# Side-chain substitutions in a nanobody designed against LptC

The target was LptC from a Poribacteria bacterium, the periplasmic protein of the ABC transporter that exports lipopolysaccharide. Its site was a patch of strands and adjoining loops, where acidic side chains lay beside tyrosines and threonines.

Target sequence, possibly a single domain: MLTFWNNTCLVFFMSLCLVVIGCEREEENQPAEPTPTQQLETFSMQHRKAGILKWTLVGDTSTTVGDSPQERGNKVVIQNPKVQIFEEGKVSLTLTAKTGKFFSTGPERENLFLYGEVVGVNEKGSLYTEELQWKNKDGTLYSPTEVKIVRGDSTWYGTEMVANPNLETVKMSKNQFKLYPKDEETNE

Starting nanobody (VHH, 126 residues): QVQLVESGGGLVQAGGSLRLSCAASGRTSSIYSMGWFRQAQGKEREFVATISRRFGSKYYTNSVKGRFTISRDDATNTVYLQMNSLKPEDTAIYYCAASTSPRWSGIEDPSRYDYWGQGTQVTVSS

Predicted structure:
């Protein structure tokens, strides 16, 4: 009782009680209230199919956003997401971004959207973009923005990328593509 | 909240050159690309060229490839359009535009651009 009063329900006078029971949070946990200082991992999620782990997502904070005319479907918005995509029990790709959005309902159900300085890394190389989408049903990555891919000493650029998580199959819609130097024009 | 100011327009003989500048001011950190459109009298505004902020990728409409070069100076938030081998059909008001969208599809569509300059006249005489 005293401990609960010193925590969630005692944060402010209004809420007393046994509100702690209604404020109880799971371990994976619904977002804790944001703090003014450091963020801790407060959100985690994983997806399994037939008992097999397909991906994990962790993030600093999360916000639930409901269905709206501008954007159909209920979703969770995650700050500083880190995603790991698994193939055959091993991490095939690690993704980081500034913001993530996971849809639980609607046309994008079970799809994941990553925004802002998106980076993907595996043993084959890395990719950089501003928006990356995981299309869960197809098991594919899509980017509607510029993409930079680095493999060893090679760098190449494109747009509207479709890729498998292992980055061995990458298709980009582009008029221009150029290896080295990376700062040259890509419009060809 | 973002202001774009063009300069460098004028009158030039066919085959000549002009360099347009577009300085961005205000809250420019949200800009993902800047570019140029042009509007000839009696026609709709058409895409000329754009440059992305993050990777410096450049894209040109076909009619200006090889003659026009877009470039940027990140320290001054300025974009340039070097126009060489000018033709009478290049005569138009040239508008600077900036987009806050990182998306590439529709980059030639004026509706994708959130901020516009006042325009600068380019006239190419025969």
């Amino acid at each position: 009782m005293l401990t609960f009063w010193n925590n969630t329900c005692l944060v402010f006078f209004m809420s007393l009680c046994l509100v702690v029971i209604g404020c109880e949070r799971e371990e994976e946990n619904q977002p804790a209230e944001p703090t003014p200082t450091q963020q801790l991992e407060t959100f985690s999620m994983q997806h399994r199919k037939a008992g097999i782990l397909k991906w994990t997502l962790v993030g600093d904070t999360s916000t639930t956003v409901g269905d709206s005319p501008q954007e159909r479907g209920n979703k969770v918005v995650i700050q500083n997401p880190k995603v790991q995509i698994f193939e055959e029990g091993k991490v095939s790709l690690t993704l980081t971004a500034k913001t993530g959005k996971f849809f639980s309902t609607g046309p994008e159900r079970e799809n994941l959207f990553l925004y802002g300085e998106v980076v993907g890394v595996n043993e084959k190389g890395s990719l950089y973009t501003e928006e990356l989408q995981w299309k869960n049903k197809d098991g594919t990555l899509y980017s509607p923005t510029e993409v930079k891919i680095v493999r060893g000493d090679s760098t190449w650029y494109g747009t509207e990328m479709v890729a498998n998580p292992n980055l061995e199959t990458v298709k980009m819609s582009k008029n221009q593509f150029k290896l080295y130097p990376k700062d040259e024009e890509t419009n060809e | 909240q973002v202001q774009l100011v063009e300069s460098g327009g004028g009158l030039v003989q066919a085959g000549g050159s002009l360099r347009l500048s577009c300085a961005a001011s205000g809250r420019t950190s949200s800009i993902y690309s800047m570019g140029w459109f042009r509007q000839a009298q009696g026609k709709e505004r058409e895409f000329v060229a754009t440059i992305s902020r993050r990777f410096g990728s450049k894209y040109y409409t076909n009619s200006v490839k090889g003659r026009f070069t877009i470039s940027r100076d990140d320290a001054t938030n300025t974009v340039y359009l070097q126009m060489n081998s000018l033709k009478p059909e290049d005569t138009a008001i040239y508008y600077c535009a900036a987009s806050t969208s990182p998306r590439w599809s529709g980059i030639e569509d004026p509706s994708r651009y959130d901020y516009w300059g006042q325009g600068t006249q380019v006239t190419v005489s025969s």

Numbering runs sequentially along each chain rather than by an antibody scheme. Every residue named below with a number of 117 or higher belongs to the target, and the rest belong to the binder. All structures and effects on binding were computed, not measured, and rest on a model's assessment of the interface.

The starting binder reached the site mainly through CDR2 and CDR3, with Y32 of CDR1 resting against target E130. Each mutant was made from the best design so far, the incumbent, and compared with it.

## 1. Positions 55 and 59

Changing F to L at position 55 and Y to N at position 59, both in CDR2, was predicted to make binding much worse. F55 had lain against target Y128, E146, V147, K148 and Y157, and Y59 against N175. The mutant could not be placed reliably on the target. Leucine may have covered the broad patch less well than a flat ring, although either substitution could have been responsible.

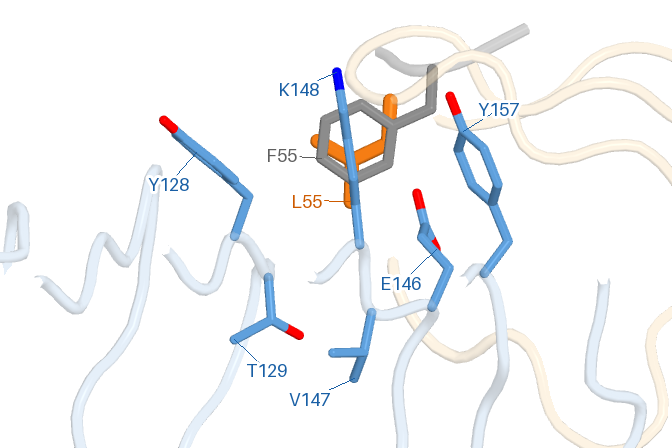
F to L at position 55 near target Y128, E146 and Y157, with the old side chain gray, the new one orange and target residues blue. Throughout, dashed lines are the polar contacts of just the one model drawn; the text follows the consensus of the predictions, so the two can differ.

## 2. Position 56

Substituting G to Q at position 56, in CDR2, was expected to leave affinity essentially unchanged. The glycine had no persistent target contact, and the glutamine only grazed K182, while binder R54 lost its packing against E130. The position apparently had room for a side chain, but the starting design remained the incumbent.

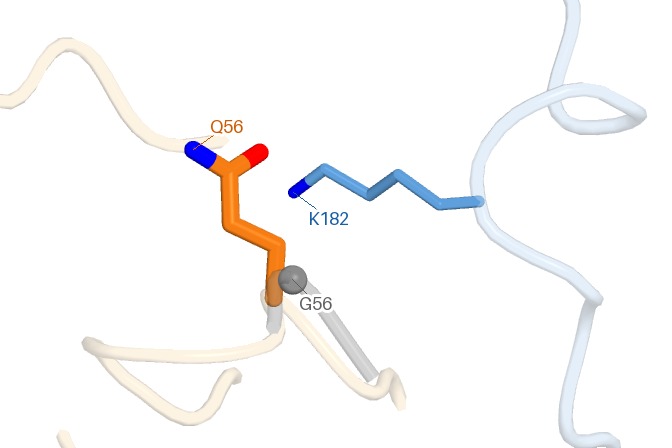
G to Q at position 56, with target K182.

## 3. Positions 32, 54 and 58

This mutant combined Y to D at position 32, R to Y at position 54 and K to R at position 58, and was predicted to bind far worse. R54, in CDR2, had formed a salt bridge with target E130 and a hydrogen bond to the T129 backbone. Y32 had also touched E130, and K58 had touched E185. No dependable binding mode emerged. Removing a positive charge and adding a negative one beside the same glutamate was a plausible cause.

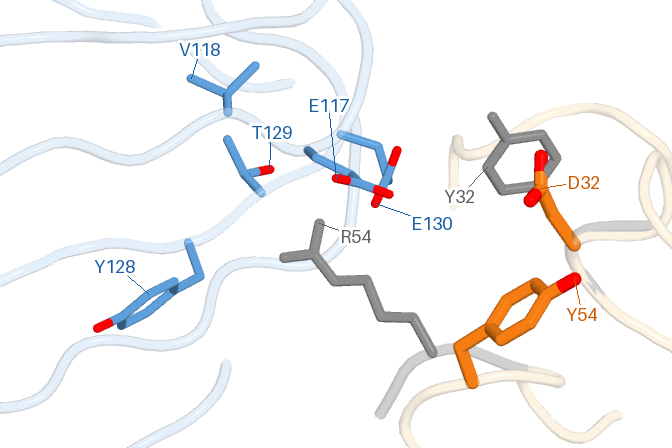
R to Y at position 54 and Y to D at position 32, overlaid on the earlier pose near target T129 and E130.

## 4. Position 103

On its own, R to D at position 103 was expected to reduce affinity sharply. This CDR3 arginine had paired with target E131 and leaned against P144, whereas the mutant's placement was uncertain. Aspartate is shorter and oppositely charged, so it probably replaced an attraction with a repulsion.

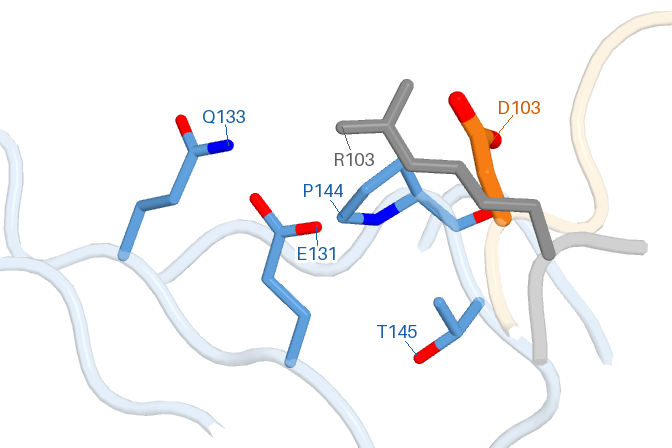
R to D at position 103, with target E131 and P144.

## 5. Positions 55, 103 and 104

With F to Y at position 55, R to D at position 103 and W to F at position 104, the binder was predicted to bind much worse. W104, in CDR3, had contacted target E146 and T159 and shared a backbone hydrogen bond with P144. Again the model found no convincing pose. The aspartate had been enough to produce this outcome alone, so little could be learned about the two aromatic exchanges.

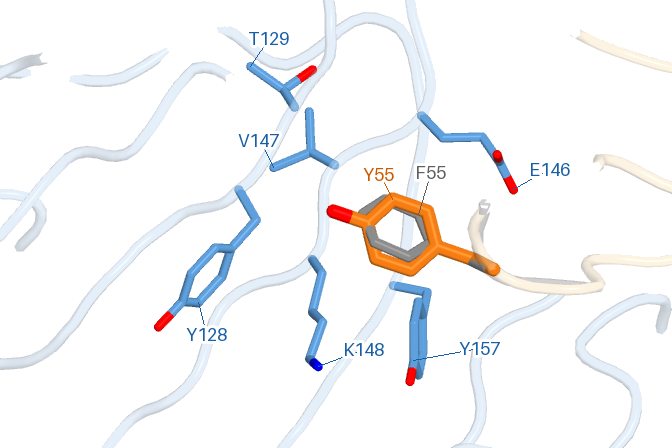
F to Y at position 55, overlaid on the earlier pose near target Y128, K148 and Y157.

## 6. Position 52

The substitution S to A at position 52, in CDR2, was expected to enhance affinity, and this mutant became the incumbent. The serine had hydrogen-bonded to target E146, whereas alanine simply rested against it. The pose shifted, W104 lost contact with E146, and the backbones of binder R54, F55 and G56 all gained hydrogen bonds to that glutamate. Removing one hydroxyl seemed to let the loop itself cradle the acidic side chain.

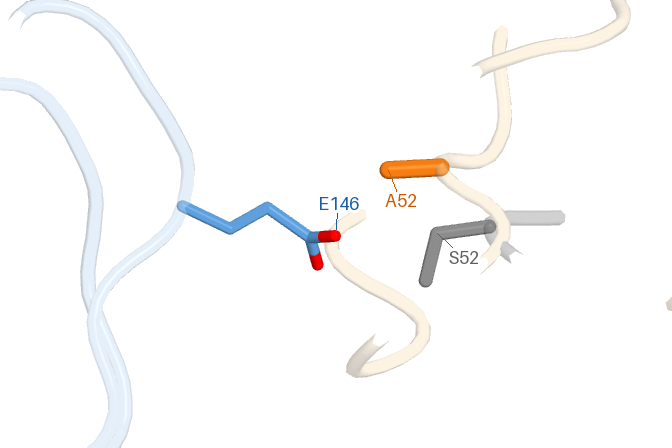
S to A at position 52, with target E146.

## 7. Positions 52, 55 and 59

A to P at position 52, F to L at position 55 and Y to R at position 59 together gave far worse predicted binding. A52 and F55 had both engaged target E146, while Y59 had only brushed K174. The mutant had no trustworthy pose. Proline may have distorted the loop, or leucine may again have been a poor replacement for the ring.

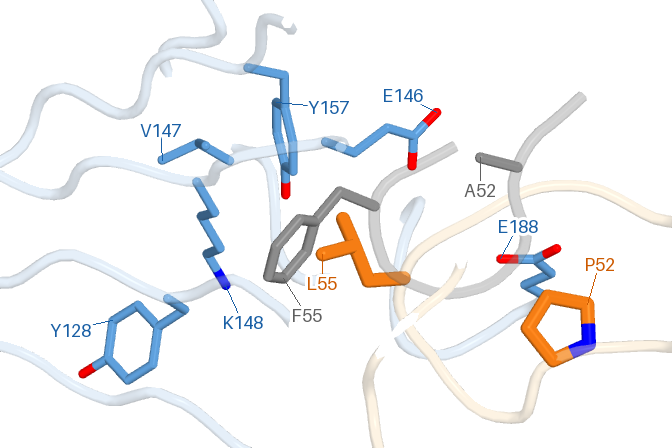
F to L at position 55 and A to P at position 52, with target Y128, E146 and Y157.

## 8. Positions 55 and 104

Pairing F to Y at position 55 with W to L at position 104 was expected to reduce affinity. In a shifted pose, Y55 kept most of the phenylalanine's contacts but lost target Y128. L104 retained the backbone bond to P144 and the contact with T159, exchanging E160 for T145 and E146. Binder R54 also lost its hydrogen bond to T129, which suggested that the disturbance spread along CDR2.

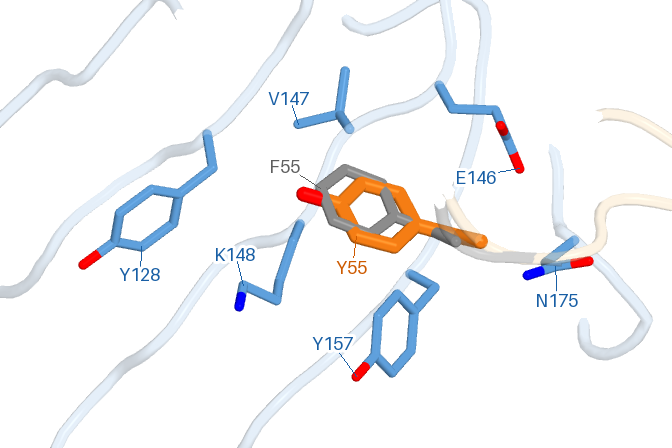
F to Y at position 55, with target Y128, E146, K148 and Y157.

## 9. Positions 57, 59 and 109

The mutant carrying S to Y at position 57, Y to R at position 59 and D to Q at position 109 was predicted to bind better and replaced the incumbent. The pose shifted. Y57, in CDR2, gave up the serine's side-chain hydrogen bond to target E146 but kept the backbone one, and extended across Y157, G158 and T159. R59 only skimmed T159, and position 109 in CDR3 made no lasting contact before or after. The added aromatic surface was the likeliest explanation, although no mutant isolated it.

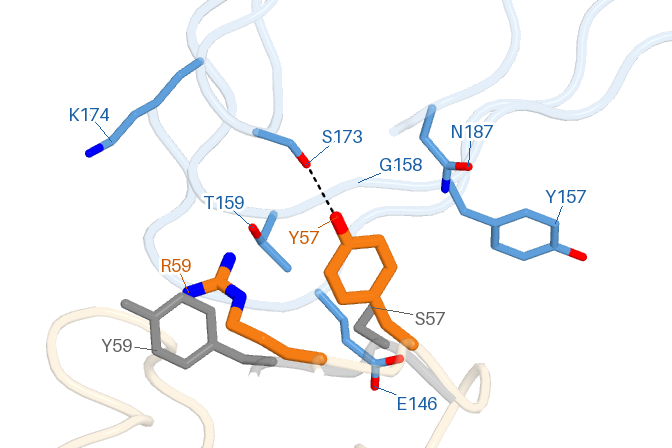
S to Y at position 57 and Y to R at position 59, with target E146, Y157, T159 and K174.

## 10. Positions 52 and 105

Introducing A to S at position 52 and S to R at position 105 was expected to reduce affinity greatly. R105, in CDR3, formed a salt bridge with target E160, which its predecessor had only grazed. S52 regained its hydrogen bond to E146, but binder G56 and Y57 lost their backbone bonds to that residue. As in mutant 6, the hydroxyl appeared to compete with the loop backbone, though a cost from the arginine could not be excluded.

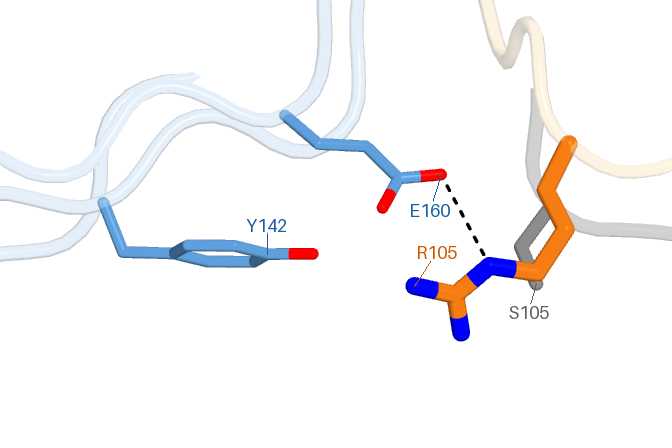
S to R at position 105, with target Y142 and E160.

## 11. Positions 55 and 104

After F to Y at position 55 and W to Y at position 104, binding was predicted to be much worse. Y104 preserved the tryptophan's contacts with target P144 and T159, and Y55 lost only V147. Binder R54, however, lost its hydrogen bonds to both T129 and E146. The T129 bond had also vanished in mutant 8, hinting that a hydroxyl at position 55 unsettled its neighbor, but position 104 had changed both times.

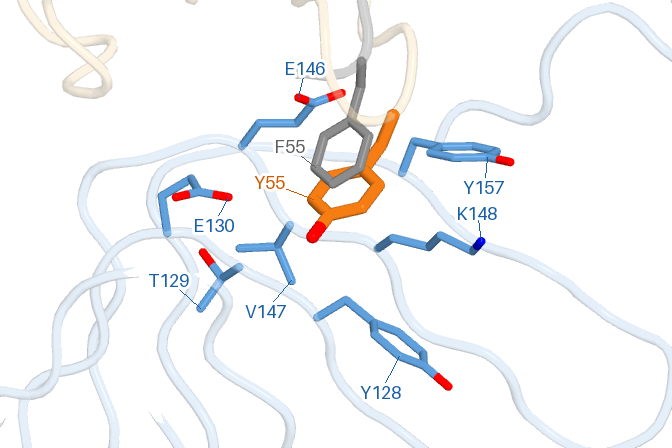
F to Y at position 55, with target Y128, T129, E146 and V147.

## 12. Positions 54, 56 and 105

A large reduction in affinity was expected from R to T at position 54, G to S at position 56 and S to F at position 105. R54 had linked target T129, E130 and E146, the G56 backbone had bonded to E146, and S105 had been peripheral. The mutant could not be positioned with confidence. Threonine, short and uncharged, could not supply the salt bridge, making it the leading suspect.

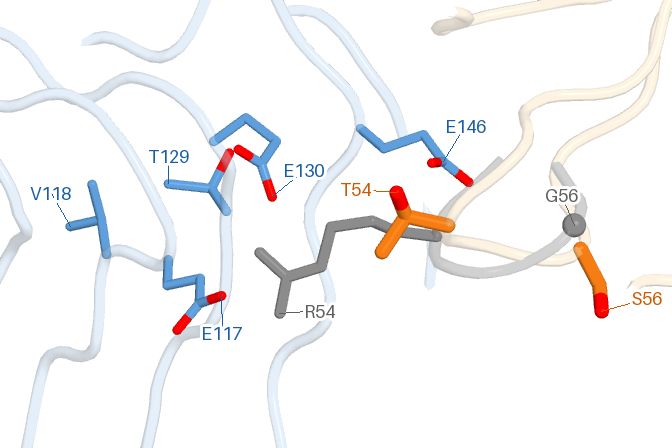
R to T at position 54 and G to S at position 56, overlaid on the earlier pose near target T129, E130 and E146.

## 13. Positions 57 and 102

The combination of Y to E at position 57 and P to L at position 102 was predicted to bind far worse. E57 gained a salt bridge with target K174 but lost Y157. In CDR3, L102 kept the proline's contact with E130 but not T145. Binder Y32 also disengaged from E130, and R54 lost its bond to T129. The new charge pair evidently did not offset these scattered losses.

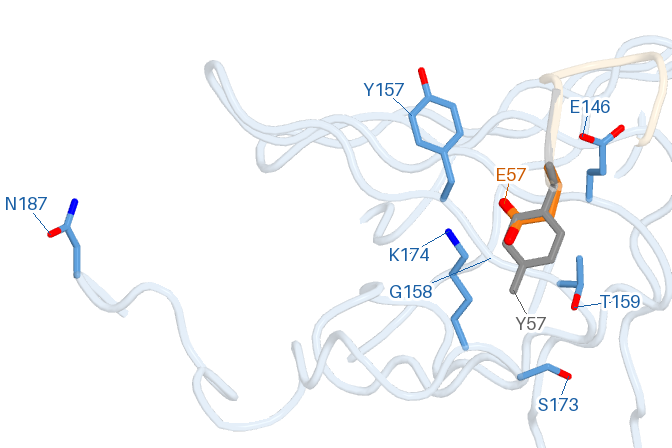
Y to E at position 57, with target E146, Y157 and K174.

## 14. Position 102

The single substitution P to V at position 102 was expected to reduce affinity severely. Valine touched target E130 and T145 just as proline had, so the contacts did not explain the result. Proline's restricted backbone may have held CDR3 in shape, which would also fit the outcome with leucine.

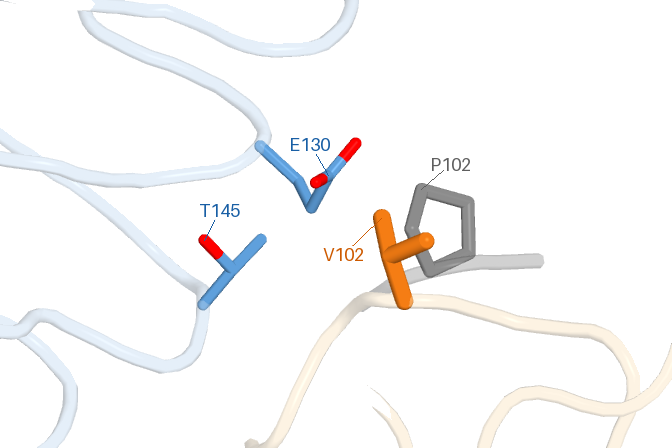
P to V at position 102, with target E130 and T145.

## 15. Positions 56 and 105

With G to Q at position 56 and S to P at position 105, the mutant was predicted to bind better and became the incumbent. P105 settled against target P144 and E160, which serine had scarcely reached. Q56 lost the glycine's backbone bond to E146, but binder Y32 gained a hydrogen bond and packing contact there. The glutamine had been neutral in mutant 2, pointing tentatively to the proline, although that comparison used a different parent.

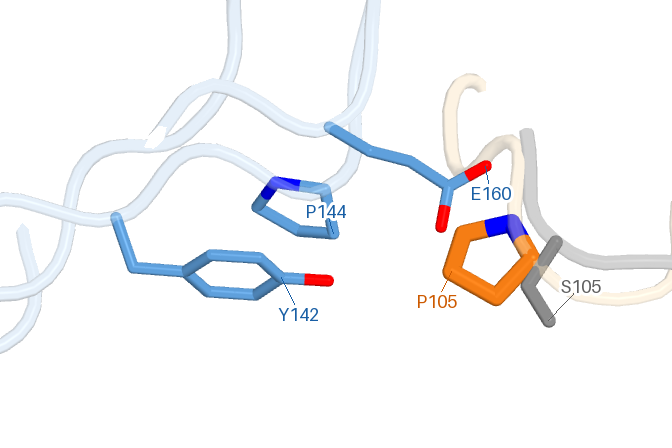
S to P at position 105, with target Y142, P144 and E160.

## What the predictions favored

Mutant 15 was the best design overall, predicted to bind far better than the start through a confidently modelled interface. It carried A52, Q56, Y57, R59, P105 and Q109.

Final sequence: QVQLVESGGGLVQAGGSLRLSCAASGRTSSIYSMGWFRQAQGKEREFVATIARRFQYKRYTNSVKGRFTISRDDATNTVYLQMNSLKPEDTAIYYCAASTSPRWPGIEQPSRYDYWGQGTQVTVSS

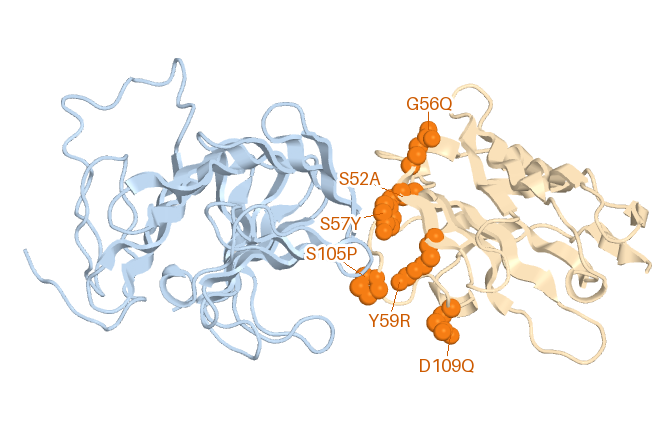
The final complex, with the target pale blue, the binder pale orange and side chains differing from the start as orange spheres.

In CDR2, the predictions favored a small nonpolar side chain at position 52, with target E146 held by the backbones of binder R54, F55 and Y57 and by Y32 from CDR1. They favored phenylalanine at 55 across the patch from Y128 to Y157, and tyrosine at 57 over Y157 to T159. Arginines at 54 and 103 matched target E130 and E131. In CDR3, proline at 102, tryptophan at 104 and probably proline at 105 suited the surface around P144, T145, T159 and E160. Support for Q56, Q109 and R59 was weaker, and the last lay close to the like-charged K174.

The clearest choices to avoid were aspartate at 103, valine at 102 and serine at 52. Replacing R54, F55 or W104 also accompanied poorer predicted binding every time, though always alongside other substitutions. New salt bridges to E160 or K174 did not rescue mutants that had lost existing hydrogen bonds to E146 or T129.